A lysine on a helix of the target, a DUF3572 family protein from Pseudomonadota, points toward an antibody Fv, where it meets both the heavy (VH) and light (VL) variable domains. All structures and outcomes described here are computed predictions, and none is a laboratory measurement.

Target sequence: MARPGKKPSALDREAAEAIALQGLTFLAEDAARMLRFLKLTGLELDEVRGRAGTPELSLAVLEHLAGDESLLLVFAASRGVAAESVSRAIALLDGAHL

Starting design: VH: EVQLQQSGAELVKPGASVKLSCKASGYTFTDYIIYWVKQRPGQGPEWIGEIVVARGITKFNEKFKSKATLTVDKSSSTAYIQLSSLTSEDSAVYYCSSYKTKDNYGGAIDYWGQGTTLTVSS VL: DVVMTQTPKFLLVSAGDRVTITCKASQSIDSLLAWYQQKPGQSPKLLIYYGSKRYTGVPDRFTGSGYGTDFTFTISAVQAEDLAVYFCQQSSARSVTFGGGTKLEIK

The predicted pose of the binder on its target:
Amino acid sequence: MARPGKKPSALDREAAEAIALQGLTFLAEDAARMLRFLKLTGLELDEVRGRAGTPELSLAVLEHLAGDESLLLVFAASRGVAAESVSRAIALLDGAHL
Amino acid sequence: EVQLQQSGAELVKPGASVKLSCKASGYTFTDYIIYWVKQRPGQGPEWIGEIVVARGITKFNEKFKSKATLTVDKSSSTAYIQLSSLTSEDSAVYYCSSYKTKDNYGGAIDYWGQGTTLTVSS
Amino acid sequence: DVVMTQTPKFLLVSAGDRVTITCKASQSIDSLLAWYQQKPGQSPKLLIYYGSKRYTGVPDRFTGSGYGTDFTFTISAVQAEDLAVYFCQQSSARSVTFGGGTKLEIK
Repeated sequence: MARPGKKPSALDREAAEAIALQGLTFLAEDAARMLRFLKLTGLELDEVRGRAGTPELSLAVLEHLAGDESLLLVFAASRGVAAESVSRAIALLDGAHL
Repeated sequence: EVQLQQSGAELVKPGASVKLSCKASGYTFTDYIIYWVKQRPGQGPEWIGEIVVARGITKFNEKFKSKATLTVDKSSSTAYIQLSSLTSEDSAVYYCSSYKTKDNYGGAIDYWGQGTTLTVSS
Repeated sequence: DVVMTQTPKFLLVSAGDRVTITCKASQSIDSLLAWYQQKPGQSPKLLIYYGSKRYTGVPDRFTGSGYGTDFTFTISAVQAEDLAVYFCQQSSARSVTFGGGTKLEIK
């Protein structure tokens, strides 16, 4: 992190949730990606639909991507998103302190 | 080389319980989902349930929900199935098998144990 | 629950014959279907995953196709070593279901 002391704003959180939504649609585009996500989280598809847009689901999606480097790199390339922005988004949504 | 080594054959009486083991080697155990499958002679396999090793999350075929308990011991890389209230209907070969969570095989099972024969006899 | 209906249950063929086995799912499973070979006294062995992709080391004579509910497994030219039971498998977040199997005999 090159800029310590920067505080998150509502716009930063909105951007983090937008990345999470891109993550969810990326997983949904491939049946095998979605199956793997559902199995590892214990979620079912109707639960994912019912929790779309919640911080809990957003974090689950982002953490899933961050936990698999090759999947993360494919996501980043396909969506034009910097891979490090996923871990930044996790920190913003989780409220973790650095 | 990935291997799933299952415990030896069991001969048990009706009404008893049995615990079968499945020791994994040659891979990072927490990267896998362990499946348990029952197969009686001349019949297709039946999925009993699964356990996500990293988090301990389980799911079961409804038919086996009250019959089977699935656990893991991460320190020994061993998965267990406990079968309770045994009847002759539980006589079968039991397989553990695995699905690597980081491979995109669409839920296909790429590693199978050698099977454990369970015989329930009075 | 997804029901997998596999046909036929038994095939007797000559070496070199083309074999076709089908699995029909009671609801769409997209491409999340696998095919296995189980030789006598052995554990199942993965042949095809994701409907049509050959697993590592599987000979070219084994192929799979299909999407949604109707899936086909083909052996283009059967060899004596292909004597086995073959079965399909679907996986979903809720359940895993196998086809009933097809016993393949040569001669």

Numbering runs sequentially along each chain and follows no antibody scheme. Binder residues carry VH or VL; all others belong to the target. The lysine is Lys39, within a site running mainly from helical Ala31 to Glu44 in the following loop. Each step tests a mutation against the baseline, the best design so far.

Problem. VH Glu50, in CDR-H2, forms a salt bridge with Lys39. Determine whether VH Glu50→Tyr retains, exceeds, or falls short of the baseline's predicted binding.

Solution. It falls short. The variant has no reliably modelled pose, so its contacts are unknown. Tyrosine is bulkier and uncharged, and the lysine probably misses its negative partner.

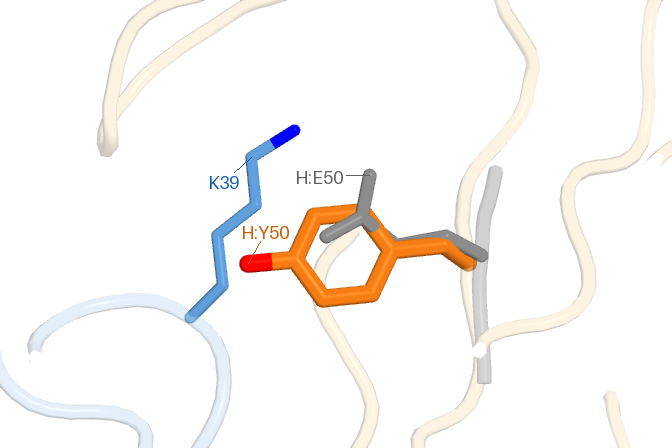
VH Glu50→Tyr beside Lys39, with the old side chain gray, the new one orange and target residues blue. These views use one predicted model apiece and draw its polar contacts as dashes; some don't hold up in repeat predictions, and the text doesn't count them.

Problem. VH Lys59, in CDR-H2, rests against Gly42 and forms a salt bridge with Glu44. What would you expect VH Lys59→Asn to do to binding, if anything?

Solution. It is expected to weaken it, and the placement of the Fv becomes uncertain. Short, neutral asparagine presumably lacks the reach and charge that suit this acidic loop.

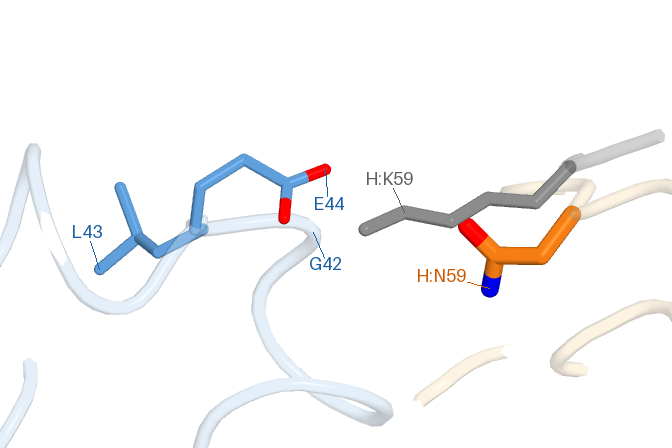
VH Lys59→Asn with Gly42, Leu43 and Glu44.

Problem. VH Thr101, in CDR-H3, hydrogen-bonds to Arg36 through its own backbone and lies against Leu40. Would you keep VH Thr101→Ser or drop it?

Solution. Either way, predicted binding hardly shifts, so the baseline stays. Serine preserves both interactions, suggesting that threonine's extra methyl group contributes little.

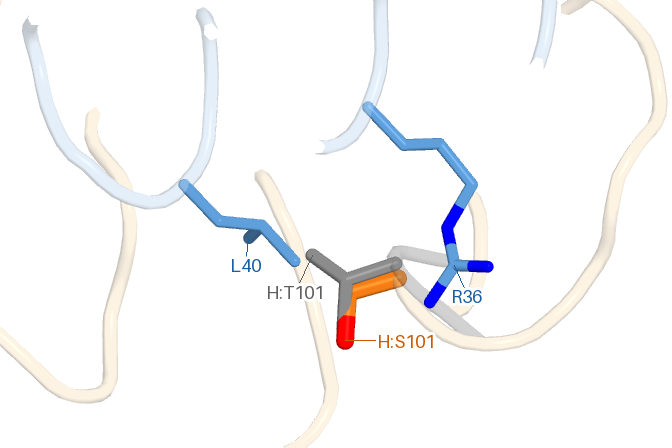
VH Thr101→Ser with Arg36 and Leu40.

Problem. VL Ser91, in CDR-L3, only grazes Leu35 and Lys39. How does VL Ser91→Trp change predicted affinity?

Solution. It lowers it, and no convincing pose emerges. The large indole ring probably crowds the space beside Lys39 without offering a complementary charge.

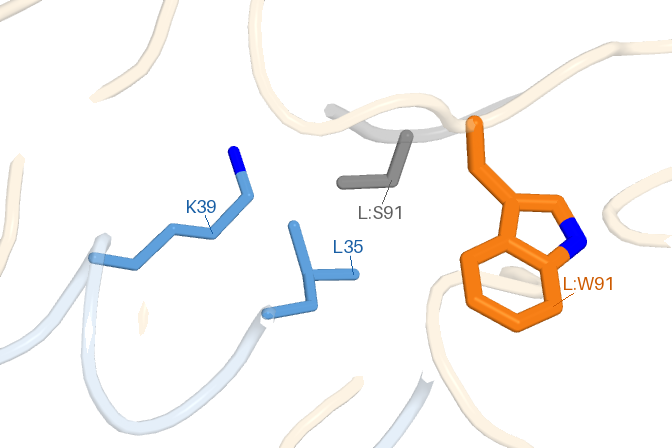
VL Ser91→Trp with Leu35 and Lys39.

Problem. VL Val96, also in CDR-L3, makes marginal contact with Lys39. Say whether VL Val96→Arg hurts or helps predicted binding.

Solution. It hurts. The complex cannot be modelled with confidence, but a long, positive side chain next to the lysine could plausibly cause both repulsion and crowding.

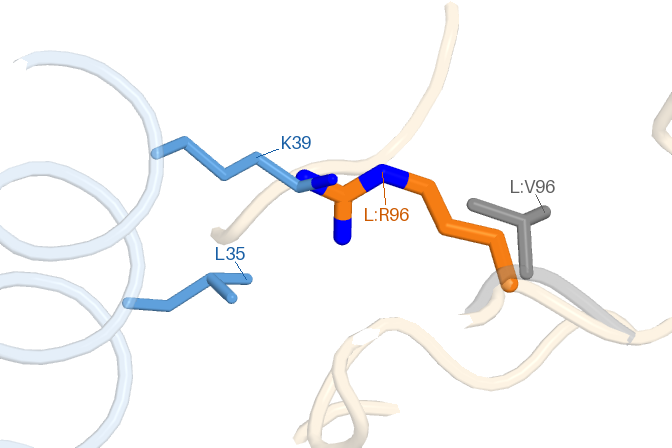
VL Val96→Arg, overlaid on the earlier design's pose, with Leu35 and Lys39.

Problem. VH Asp110, near the end of CDR-H3, has no persistent contact with the target. What is the likely effect of VH Asp110→Ser?

Solution. A predicted gain in binding, and this variant becomes the baseline. Serine makes no lasting contact either. Elsewhere, VH Glu50 now packs against Lys39, while VH Arg55 and VH Asn104 hydrogen-bond to the backbones of Leu40 and Arg33, respectively. The effect appears indirect, perhaps through a change in how CDR-H3 sits.

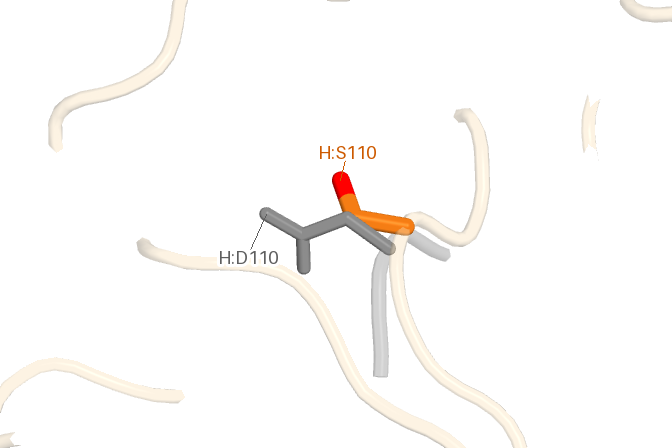
VH Asp110→Ser, with no target residue near enough to draw.

Problem. VL Ala93, in CDR-L3, sits against Leu38. Does VL Ala93→Ser retain, exceed, or fall short of the baseline's predicted binding?

Solution. It roughly retains it and is not adopted. Serine still touches Leu38 and adds a hydrogen bond to Glu44, but VL Tyr50 loses one to the Ala32 backbone. The gain and loss may cancel.

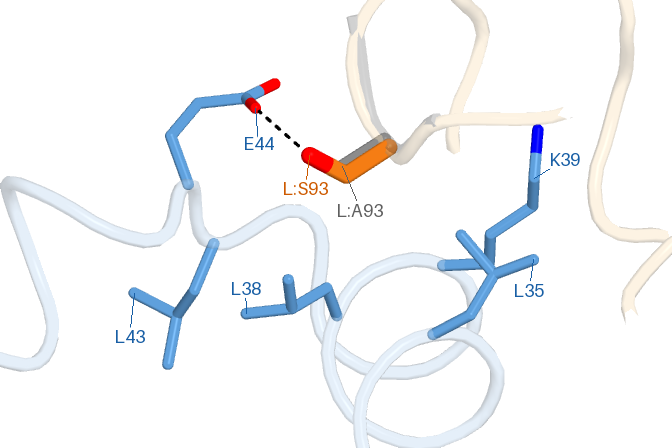
VL Ala93→Ser with Leu35, Leu38, Lys39, Leu43 and Glu44.

Problem. VL Ser91 still just brushes Leu35 and Lys39. What would you expect VL Ser91→Asp to do to the strength of binding?

Solution. It is predicted to strengthen it, and the mutation joins the baseline. Aspartate packs against Leu35 and forms a salt bridge with Lys39, which also gains a hydrogen bond from VH Tyr35. VH Asn104 loses its contact with Ala32 and its bond to the Arg33 backbone, and VL Tyr50 loses its bond to the Ala32 backbone. The new charge pair apparently outweighs these losses. Unlike tryptophan, aspartate seems both small enough for the space and matched to the lysine.

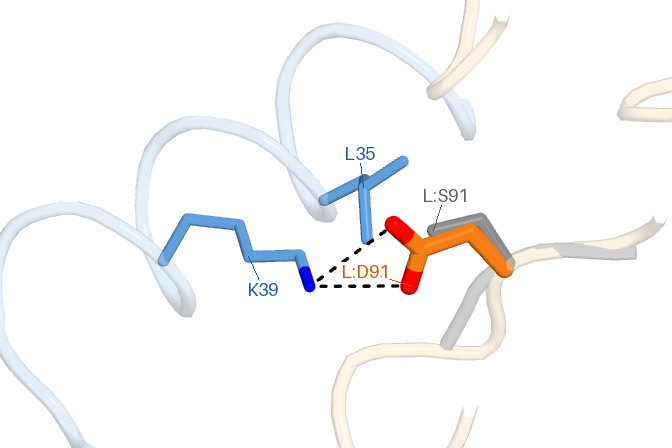
VL Ser91→Asp with Leu35 and Lys39.

Problem. VH Tyr99, at the start of CDR-H3, makes only glancing contact with Lys39. Would you keep VH Tyr99→Asp or drop it?

Solution. Keep it; predicted binding improves, making this the new baseline. The aspartate forms a salt bridge with Arg36. VH Ile33 and VH Val52 settle against Leu40, VH Tyr35 trades its hydrogen bond to Lys39 for packing, and VH Glu50 stops packing against the lysine while keeping its salt bridge. Pairing another positive charge on the helix is the likely benefit, perhaps helped by the closer fit around Leu40.

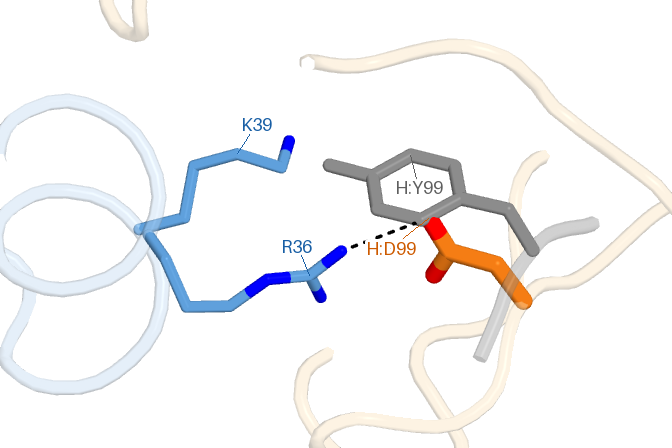
VH Tyr99→Asp with Arg36 and Lys39.

Problem. In this baseline, VH Asn104 of CDR-H3 touches Ala32 and hydrogen-bonds to its backbone. How does VH Asn104→Ile change predicted affinity?

Solution. It lowers it. Isoleucine finds no stable contact, although the VH Lys100 backbone gains a hydrogen bond to Arg36. A hydrocarbon side chain cannot replace the amide's bond to Ala32, which probably explains the loss.

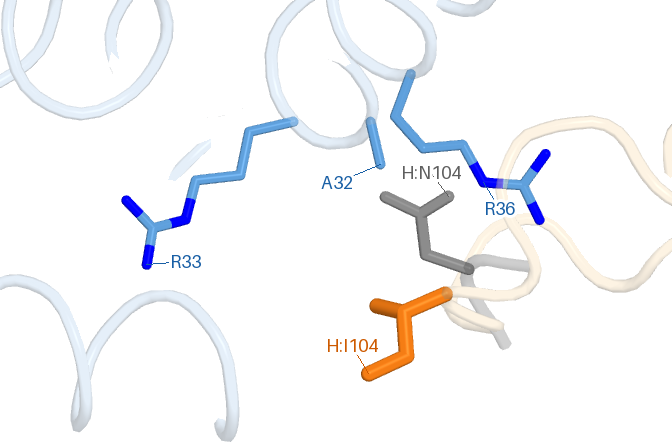
VH Asn104→Ile with Ala32, Arg33 and Arg36.

Problem. VH Thr58, in CDR-H2, does not consistently touch the target. Say whether VH Thr58→Ile hurts or helps predicted binding.

Solution. Neither, so the baseline stands. Isoleucine also stays clear of the target, and swapping one branched side chain for another presumably leaves the loop much as it was.

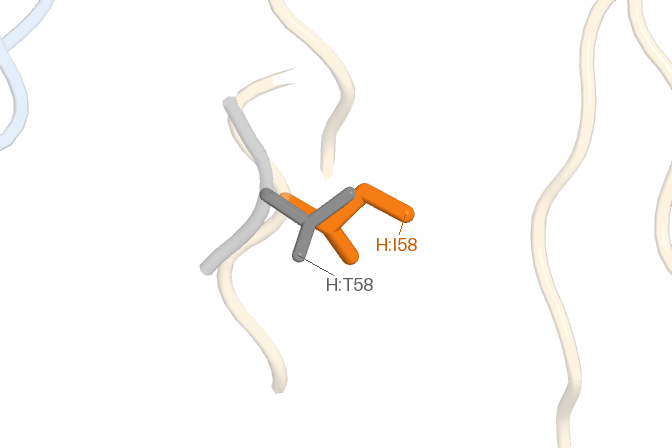
VH Thr58→Ile, with no target residue within drawing range.

Problem. VH Ala54, in the same loop, likewise has no regular target partner. What is the likely effect of VH Ala54→Glu?

Solution. No real change in predicted binding, and alanine stays. Glutamate finds no partner either. In CDR-H3, the VH Lys100 backbone bonds to Arg36, VH Lys102 meets Asp68 and VH Asn104 meets Arg36, all without evident benefit. An acid probably needs to reach a basic residue to help.

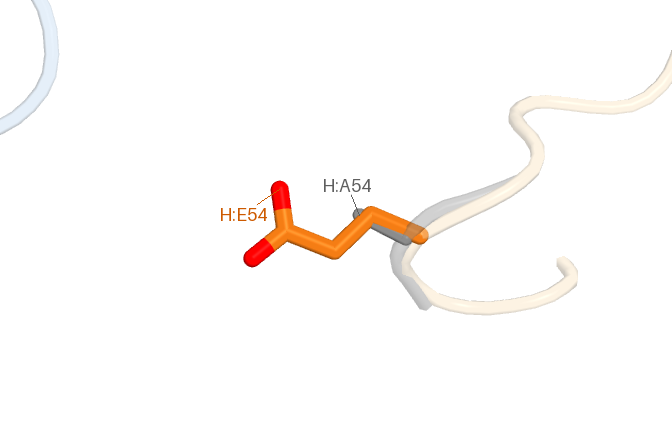
VH Ala54→Glu, with no target residue close enough to show.

Problem. VL Leu32, in CDR-L1, covers Ala31, Ala32 and Leu35. Determine whether VL Leu32→Arg retains, exceeds, or falls short of the baseline's predicted binding.

Solution. It falls far short and is discarded. Arginine still touches Ala31 and Leu35 but loses Ala32. The likely cost is placing a charge on a nonpolar patch that leucine fits well, on a helix already rich in positive side chains.

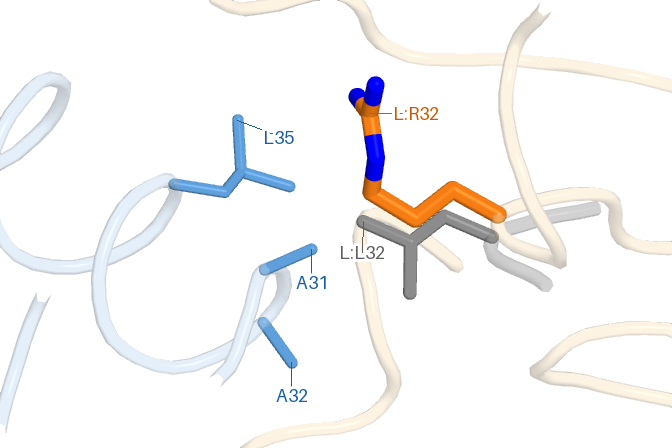
VL Leu32→Arg with Ala31, Ala32 and Leu35.

Problem. VL Ser92, in CDR-L3, now only skims Leu35. What would you expect VL Ser92→Asn to do to binding, if anything?

Solution. Next to nothing is predicted, and the baseline holds. Asparagine touches Leu35 just as lightly, so either small polar residue seems tolerated. A new salt bridge from VL Arg94 to Asp46 and a bond from the VH Lys100 backbone to Arg36 bring no clear advantage.

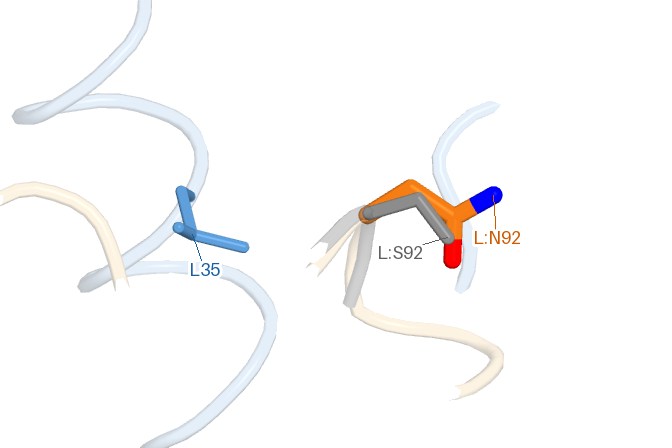
VL Ser92→Asn with Leu35.

Problem. VH Gly107, in CDR-H3, is in faint contact with Leu35. Would you keep VH Gly107→Ile or drop it?

Solution. Drop it; predicted binding suffers. Isoleucine does pack against Leu35, the VH Lys100 backbone bonds to Arg36, and VH Lys102 reaches Asp68. However, VH Asn104 loses both its packing and its hydrogen bond at Ala32, and VH Tyr35 no longer packs against Lys39. Replacing flexible glycine with a branched residue probably reshapes the loop at too high a price.

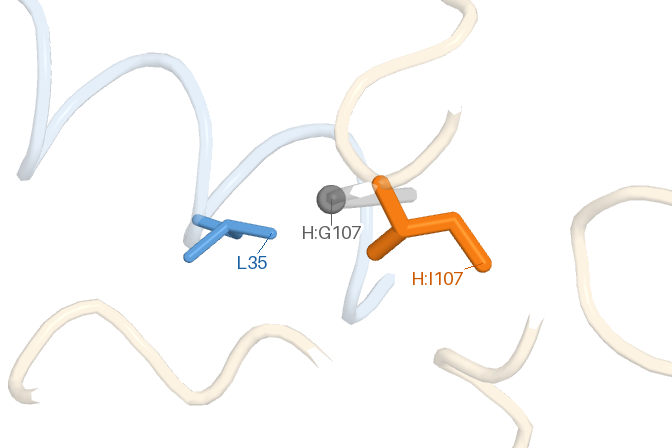
VH Gly107→Ile with Leu35.

Problem. The baseline's VH Asn104 lies against Ala32 and bonds to its backbone. How does VH Asn104→Met change predicted affinity?

Solution. It lowers it, so asparagine remains. Methionine leaves Ala32 for Arg36 and Lys39. VH Glu50 regains packing against Lys39, but VH Tyr35 loses it, and VH Ile33 and VH Val52 come away from Leu40. Both methionine and isoleucine give up the bond to Ala32, suggesting that this position needs its polar amide.

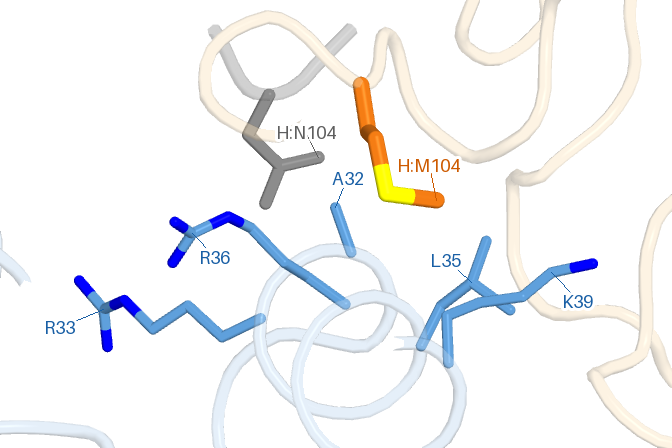
VH Asn104→Met with Ala32, Arg33, Leu35, Arg36 and Lys39.

The best design overall carries VH Asp110→Ser, VL Ser91→Asp and VH Tyr99→Asp. It is predicted to bind far better than the starting design, though its modelled interface is only moderately certain.

Final design: VH: EVQLQQSGAELVKPGASVKLSCKASGYTFTDYIIYWVKQRPGQGPEWIGEIVVARGITKFNEKFKSKATLTVDKSSSTAYIQLSSLTSEDSAVYYCSSDKTKDNYGGAISYWGQGTTLTVSS VL: DVVMTQTPKFLLVSAGDRVTITCKASQSIDSLLAWYQQKPGQSPKLLIYYGSKRYTGVPDRFTGSGYGTDFTFTISAVQAEDLAVYFCQQDSARSVTFGGGTKLEIK

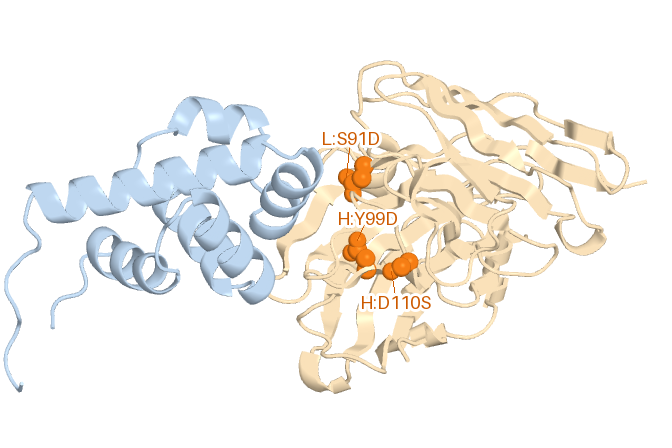
The whole final complex, with the target pale blue, the binder pale orange and side chains that differ from the start shown as orange spheres.

The predictions favor acids placed directly against the target's basic helix: VH Glu50 and VL Asp91 for Lys39, and VH Asp99 for Arg36. The nonpolar surfaces call for nonpolar cover, above all VL Leu32 over Ala31, Ala32 and Leu35, with VH Ile33 and VH Val52 against Leu40. CDR-H3 does best with asparagine at VH 104 to bond to the Ala32 backbone, glycine at VH 107, and serine in place of aspartate at VH 110. Beside the acidic loop, the models favor keeping VH Lys59, although in the final design it rests against Gly42 and the salt bridge to Glu44 comes from VL Arg94.

The same predictions argue against bulky or positive replacements beside Lys39, a positive charge on the Ala31 to Leu35 patch, and hydrophobic substitutes at VH 104 or VH 107. Modest swaps at VH 54, 58 and 101 or VL 92 and 93 make little computed difference, and an added contact offers little when it displaces one that already holds the helix.